Mutating a nanobody against a phage-related minor tail protein

Target, the phage-related minor tail protein of Mannheimia haemolytica: MATGASSEDMAKIAISSMQQFGIKEEDIGRALDMAVAAGQAGSFELAYMASWLPQQMAAAKQAGLSSIEGFERLLIANQQARVTAGTSDEAGNNLVNLLGKITAKETNERFKNIEYKSVEDQT

Starting nanobody, numbered sequentially along the chain: QVQLQESGGGLVQAGGSLRLSCAASGNIRSFNAVGWYRQAPGKEREFVAGILLSTPLYADSVKGRFTISRDNAKNTVYLQMNSLKPEDTAVYYCAALRADEDPGYWGQGTQVTVSS

Modelled complex:
Amino acid sequence: MATGASSEDMAKIAISSMQQFGIKEEDIGRALDMAVAAGQAGSFELAYMASWLPQQMAAAKQAGLSSIEGFERLLIANQQARVTAGTSDEAGNNLVNLLGKITAKETNERFKNIEYKSVEDQT
Amino acid sequence: QVQLQESGGGLVQAGGSLRLSCAASGNIRSFNAVGWYRQAPGKEREFVAGILLSTPLYADSVKGRFTISRDNAKNTVYLQMNSLKPEDTAVYYCAALRADEDPGYWGQGTQVTVSS
């Protein structure tokens, strides 16, 4: 199946993976092959990866993801997010929000009221 | 509508293992992320491990030593902690999170103390 991605999309993914996840030049081909395969196997297409991965990798880096292994995990997460979302943009944005919430900095500041929700909700 | 309850904490010697459990009273599968955080005295709460949708995530400090898993039939999330170090001493909290604007749900915490 031919990819739906432009050379510009592939370049954005490559540059971002190097900048954010420290993926070395020698591994970029493999990282791009992973992205193409994920887009072919799932509903989160490569063009949307180009739109969302740069921001997602920045957030995921804060959660301890890096390298080619972390990149693969992020690709999988986008495909899972697409299953429950109505659009690829919604999926991409939802994942950014989840990554932001799971990090210690945002969690400490944004969830100061969270611990009481489970008590109220059970009643 | 979800209550989270951690268990499995305790005192353990360095190099030992513990398995933490987080039992949910509601449907844990309705959340986009579930995970574990810890807070040592005088420190900020930090991320330890989580399952984002179906993908496990680990903080660098615990990679290779901790394993997160989920048993959907028992509505429970587990954290297997091996090769424990004194710096792992903290109160460990379970959390369930959604992408939307709603606040997440947090357990009460369970103490893990690792003696040298």

All structures and outcomes here are computed predictions, and none has been tested by experiment.

1. L53F, in CDR2, is predicted to bind tighter than the starting design. Leu53 lies against the target's Ala77, Gln80 and Ala81. Phenylalanine gives up Ala77, keeps the other two and reaches target Leu98, so the larger ring probably helps by spanning two helical stretches. This mutant becomes the working design.

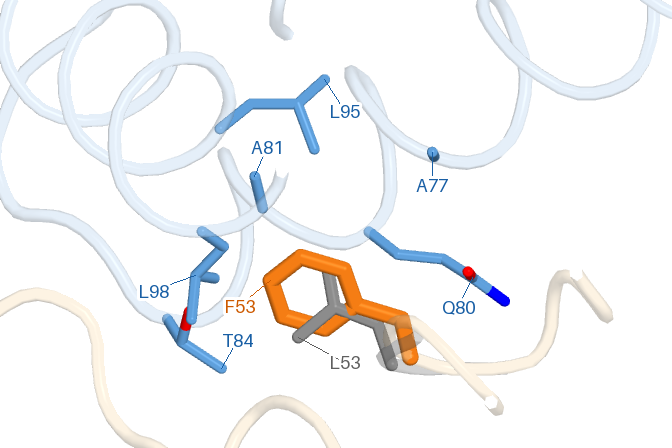
L53F, with the old side chain in gray, the new one in orange and target residues, including Gln80, Ala81 and Leu98, in blue. In every panel, a dashed line is a polar contact in that particular model; some don't hold up in repeat predictions, and the text doesn't count them.

2. The model says L97N, in CDR3, weakens the interface. Leu97 touches the target's Lys101 and Ile102, whereas asparagine keeps only Lys101. A short polar amide is likely a poor partner for the isoleucine. The binder's Phe47 and Lys63 also lose contacts, and Leu97 stays.

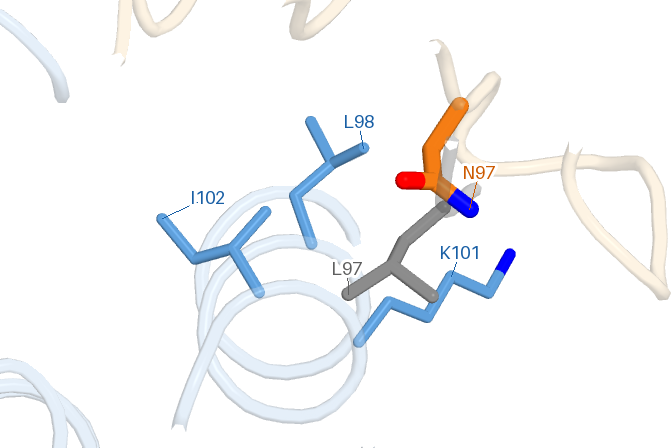
L97N beside target Leu98, Lys101 and Ile102.

3. With T55V, in CDR2, the predicted hold on the target is stronger than in the working design. Valine has threonine's shape, with a methyl in place of the hydroxyl. It keeps the contact with target Arg73 and adds Leu65, which suggests that this spot prefers a nonpolar surface. Val55 is carried forward.

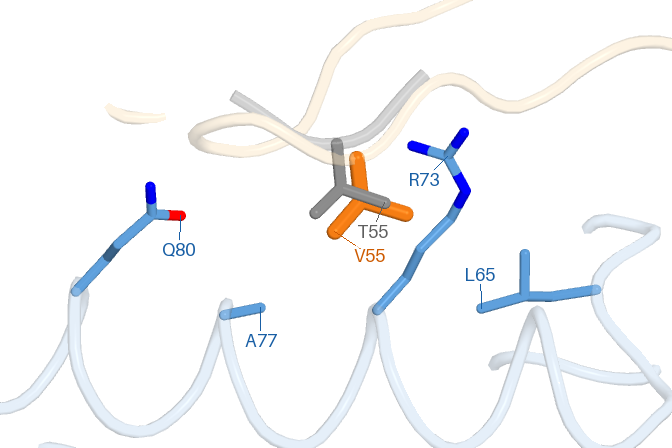
T55V with target Leu65, Arg73, Ala77 and Gln80.

4. The Y58H mutant is predicted to bind about as well as the working design. Either ring at this CDR2 position only grazes the target's Ala63 and Gly64, so there seems little to gain or lose. A new backbone hydrogen bond from binder Pro56 to target Arg73 brings no clear benefit. Tyr58 stays.

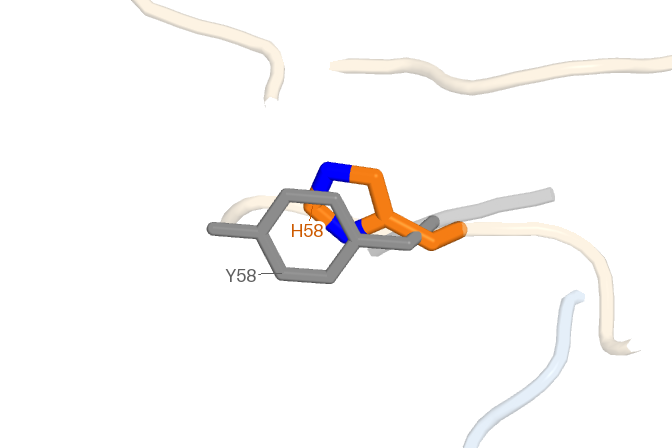
Y58H, with no target residue near enough to be drawn.

5. L97F leaves an equally good binder, by prediction. Phenylalanine keeps leucine's contacts with target Lys101 and Ile102 and adds Thr107, while binder Pro56 loses touch with target Arg73. Set beside L97N, this suggests that a nonpolar side chain reaching Ile102 is useful and that extra bulk adds little. Leu97 is retained.

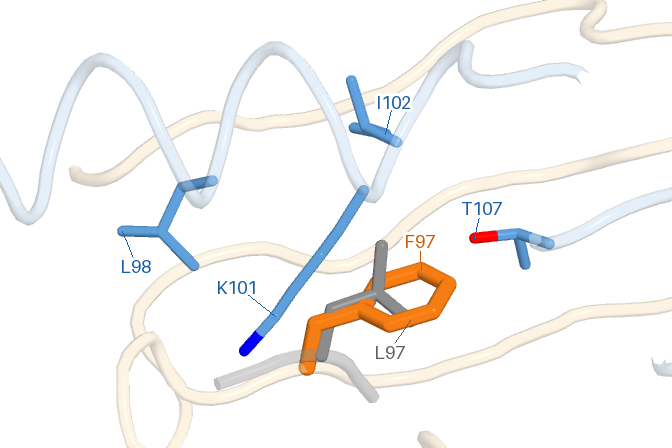
L97F with target Lys101, Ile102 and Thr107.

6. With L57W in CDR2 and E101Q and D102W in CDR3, binding is expected to decrease. Trp57 keeps target Leu65 but exchanges Ala63 and Ile102 for Leu74 and Leu99. Gln101 preserves the backbone hydrogen bond to target Lys101. Trp102 gives up aspartate's salt bridge to that lysine and instead rests against it and target Thr107, Arg110 and Phe111. The binder repositions, and its Ser54 loses hydrogen bonds to target Gln80. The new bulk may not repay the lost polar contacts, but no single mutation can be blamed. None is kept.

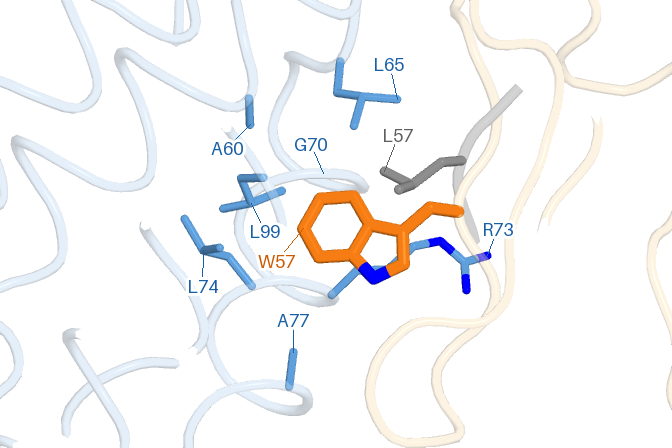
L57W among target Leu65, Arg73, Leu74 and Leu99.

7. The mutant with N32D in CDR1, L52F in CDR2 and P103Y in CDR3 is predicted to bind tighter than the working design. Asp32 touches target Leu98, as asparagine does. Phe52 keeps Leu98 and trades Leu95 and Leu99 for Ile102, while neither residue at binder position 103 makes lasting contact. The binder settles differently: its Phe47 reaches target Leu65, its Val55 reaches Ile76 and Gln80, and its Tyr37 loses a hydrogen bond to the Ile102 backbone. Better nonpolar packing may explain the gain, though the credit cannot be divided. All three mutations enter the working design.

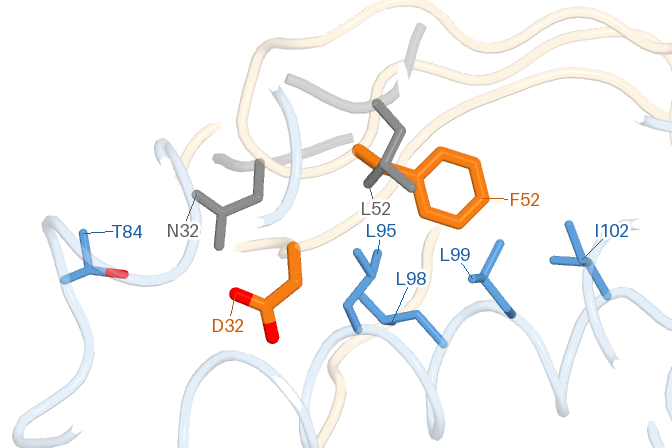
L52F and N32D near target Leu95, Leu98, Leu99 and Ile102.

8. A59Q, in CDR2, leaves the modelled interface about as strong as before. Alanine only brushes target residues Ala63 to Leu65, and the longer glutamine rests on Gly64. Any gain may be offset elsewhere, since binder Arg98 and Asp102 lose their backbone hydrogen bonds to the target. Ala59 stays.

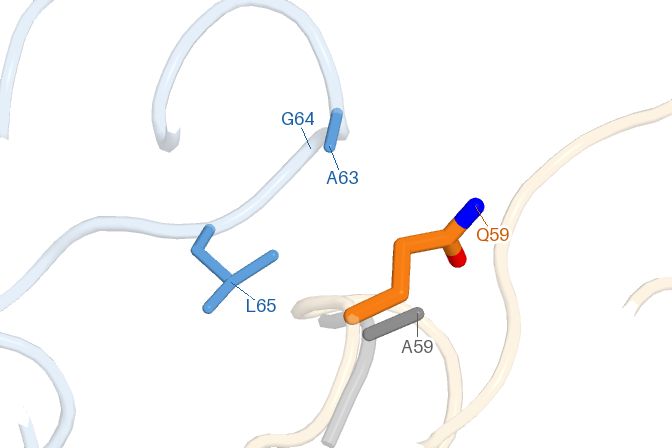
A59Q beside target Ala63, Gly64 and Leu65.

9. In the D102I mutant, predicted binding is about as strong as in the working design. Asp102 in CDR3 now makes a backbone hydrogen bond to target Arg110, whereas isoleucine only skims Arg110 and Lys101. Neither that bond nor the negative charge appears essential in this arrangement. The mutation is not adopted.

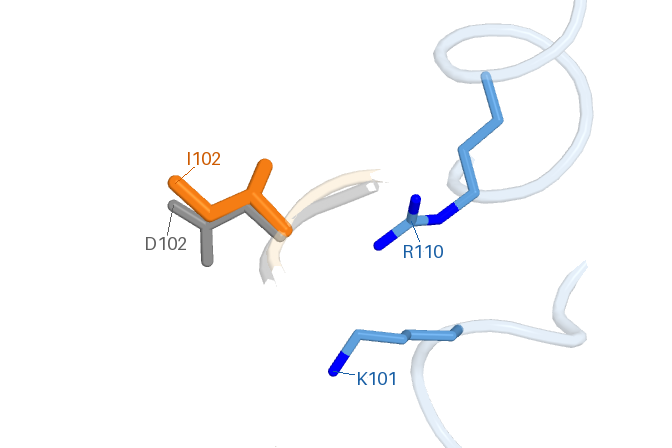
D102I near target Lys101 and Arg110.

10. The mutant combining F52L, D100N and Y103P is predicted to bind worse. Leu52 returns to target Leu95 and Leu99, keeping Leu98 and releasing Ile102. In CDR3, Asn100 stays as peripheral as aspartate, and Pro103 gains target Ile114. The binder shifts, and the contacts of its Ala33, Phe47 and Phe53 with target Leu98, Leu65 and Leu95, respectively, disappear. Undoing much of mutant 7 seems to undo its packing, although the individual effects are not separated. The working design stands.

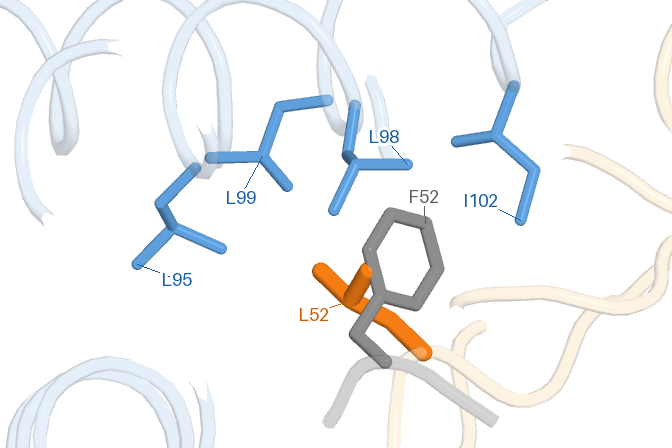
F52L with target Leu95, Leu98, Leu99 and Ile102.

11. F53L leaves a much weaker predicted binder. Phe53 now covers target Gln80, Ala81, Leu95 and Leu98, and leucine holds only Ala81 and Leu98. Binder Arg98 also loses its backbone hydrogen bond to target Lys101. As in mutant 1, the broader ring seems better able to fill the space between the helical stretches. Phe53 stays.

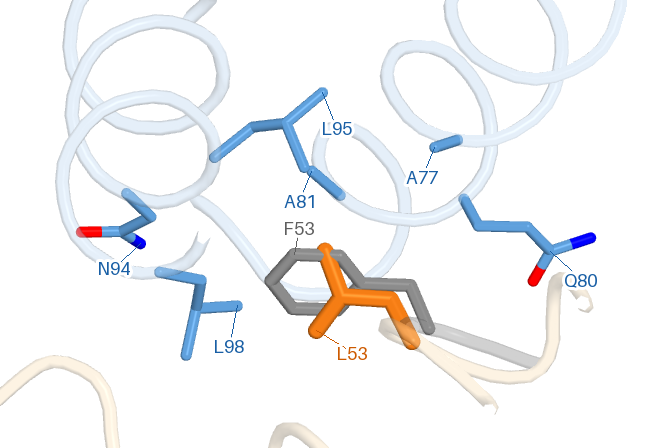
F53L with target Gln80, Ala81, Leu95 and Leu98.

12. With Y58F, E101N and Y103D together, binding is expected to fall sharply. Tyr58 now leans on target Arg73, a contact that phenylalanine lacks. Asn101 keeps the backbone hydrogen bond to target Lys101, and Asp103, like tyrosine, has no persistent partner. The binder's framework residues Asp60 and Lys63 lose contacts with target Ser66 and Ser67. A looser grip on this loop and Arg73 may contribute, but the cause cannot be assigned to one mutation. All three are dropped.

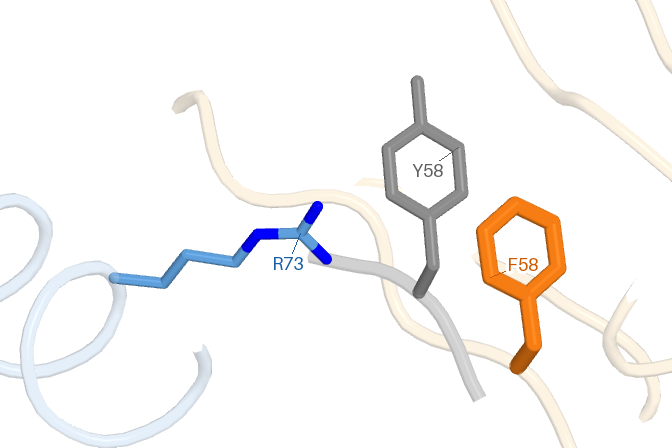
Y58F beside target Arg73.

13. L57S is predicted to bind far more weakly than the working design. Leu57 in CDR2 sits against target Leu65 and Arg73. Serine loses both and makes a hydrogen bond to the target's Ala63 backbone instead. The binder moves, and its Phe47 also leaves Leu65. A small polar group probably cannot replace leucine's nonpolar bulk, so Leu57 stays.

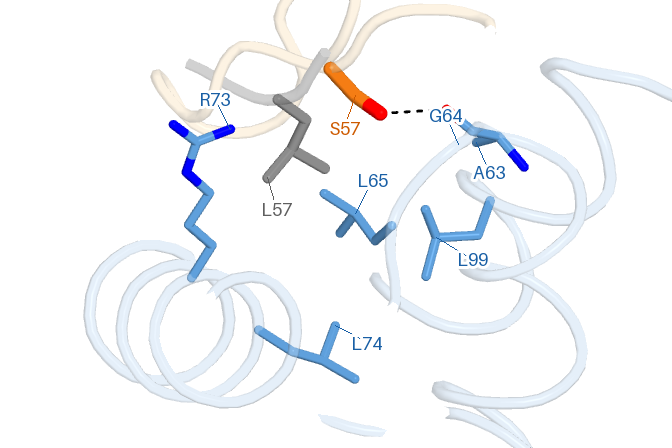
L57S with target Ala63, Leu65 and Arg73.

14. The model says L97P greatly weakens the interface. Leu97 now only lightly touches target Leu98, Lys101 and Ile102, so its direct contacts hardly explain the drop. Proline meets Lys101, but it restricts the backbone and lacks an amide hydrogen, which may distort the base of CDR3. The binder shifts, and its Asp32 and Phe52 come off target Leu98. The mutation is discarded.

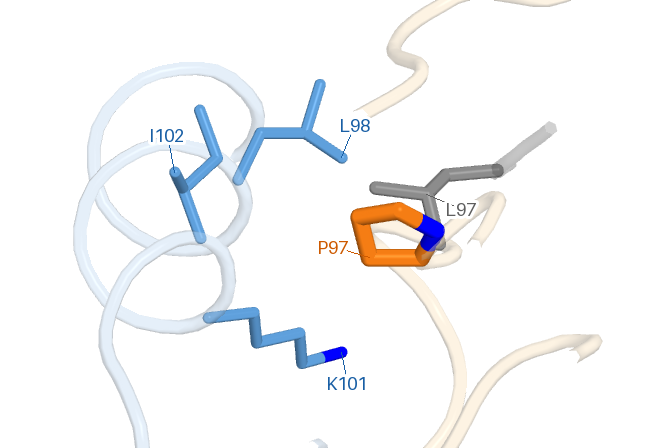
L97P near target Leu98, Lys101 and Ile102.

15. With F52I, the computed interaction is weaker than in the working design. Isoleucine keeps target Leu98 and Ile102 and even adds Leu99. Yet the binder repositions, and its Ala33, Phe47 and Phe53 lose the same contacts as in mutant 10. This single mutation suggests that the ring at position 52 helps by seating its neighbors well. Phe52 is retained.

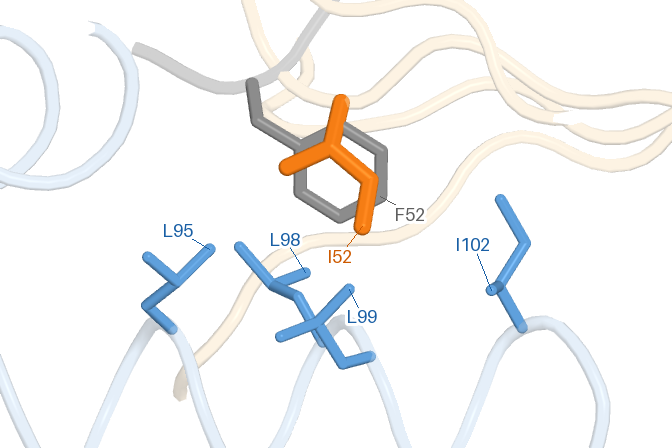
F52I with target Leu95, Leu98, Leu99 and Ile102.

16. The R98W mutant is predicted to bind much worse. Binder Arg98 makes a backbone hydrogen bond to target Lys101, whereas tryptophan only grazes Lys101 and Leu98. The binder moves, and its Phe52 loses target Ile102. Since the lost hydrogen bond uses the backbone, the bulky ring may act indirectly by changing how CDR3 lies. Arg98 stays.

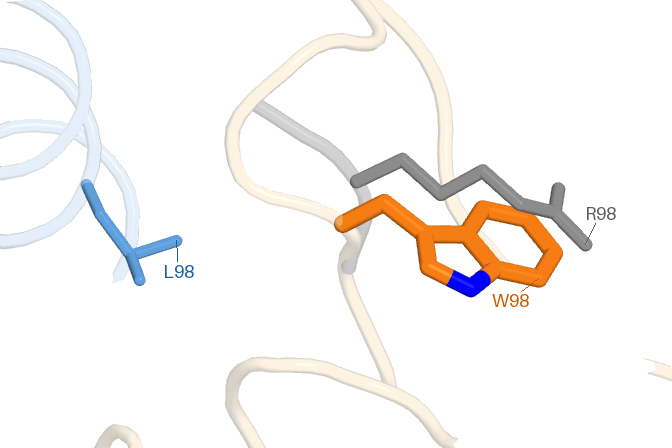
R98W beside target Leu98.

17. Y105G, in CDR3, leaves a binder predicted to be about equally good. Neither tyrosine nor glycine keeps regular contact with the target, which probably explains the tolerance. Target Arg110 loses its hydrogen bond to binder Asp102 and gains contact with Tyr103. The mutation is not carried forward.

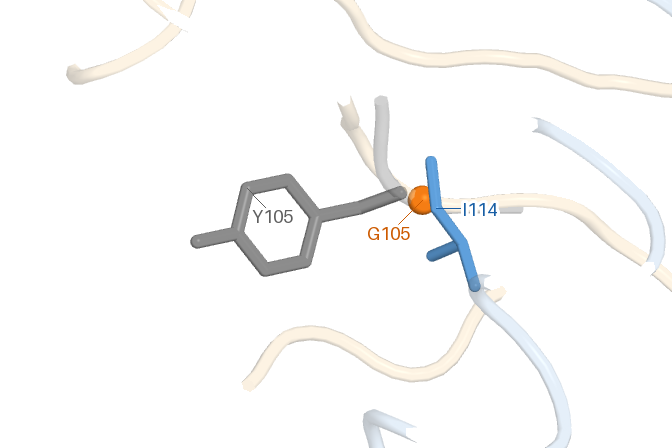
Y105G near target Ile114.

The best design overall is mutant 7, which carries N32D, L52F, L53F, T55V and P103Y. It is predicted to bind far better than the starting nanobody, and its interface is modelled with confidence.

Final sequence: QVQLQESGGGLVQAGGSLRLSCAASGNIRSFDAVGWYRQAPGKEREFVAGIFFSVPLYADSVKGRFTISRDNAKNTVYLQMNSLKPEDTAVYYCAALRADEDYGYWGQGTQVTVSS

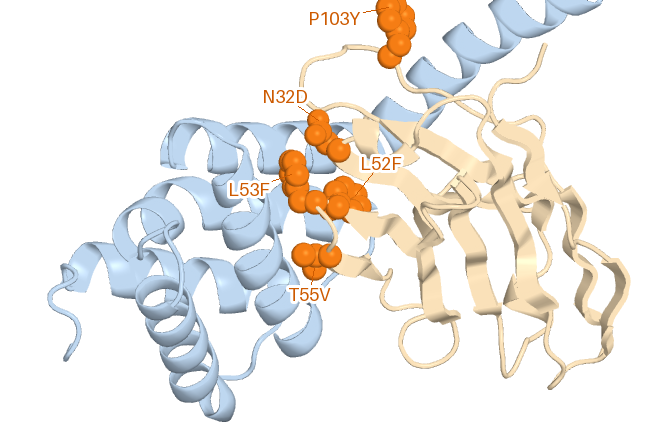
The final complex, with the target in pale blue, the binder in pale orange and the side chains that differ from the start as orange spheres.

Against this target, the predictions favor a nonpolar CDR2. Phenylalanine at binder position 53 spans target Gln80, Ala81, Leu95 and Leu98, and another at 52 covers Leu98 and Ile102. Valine at 55 suits the helix from Arg73 to Gln80, and leucine at 57 suits Leu65 and Arg73. The binder's framework adds Tyr37 and Phe47 against target Ile102, with Asp60 and Lys63 hydrogen bonding to the target's Gly64 to Ser67 loop.

In CDR3, the predictions favor leucine or phenylalanine at 97, arginine at 98, and a loop whose backbone can hydrogen bond to target Lys101. Binder positions 59, 102 and 105 each tolerate a substitution without gaining from it.

The changes to avoid are aliphatic replacements for the rings at 52 and 53, serine at 57, asparagine or proline at 97, and tryptophan at 98. An extra hydrogen bond is a poor guide on its own: the one from binder Tyr37 to the target's Ile102 backbone returns in mutants 10 to 16, all predicted to bind more weakly. The predictions favor preserving the nonpolar packing around target Leu65, Leu95, Leu98 and Ile102.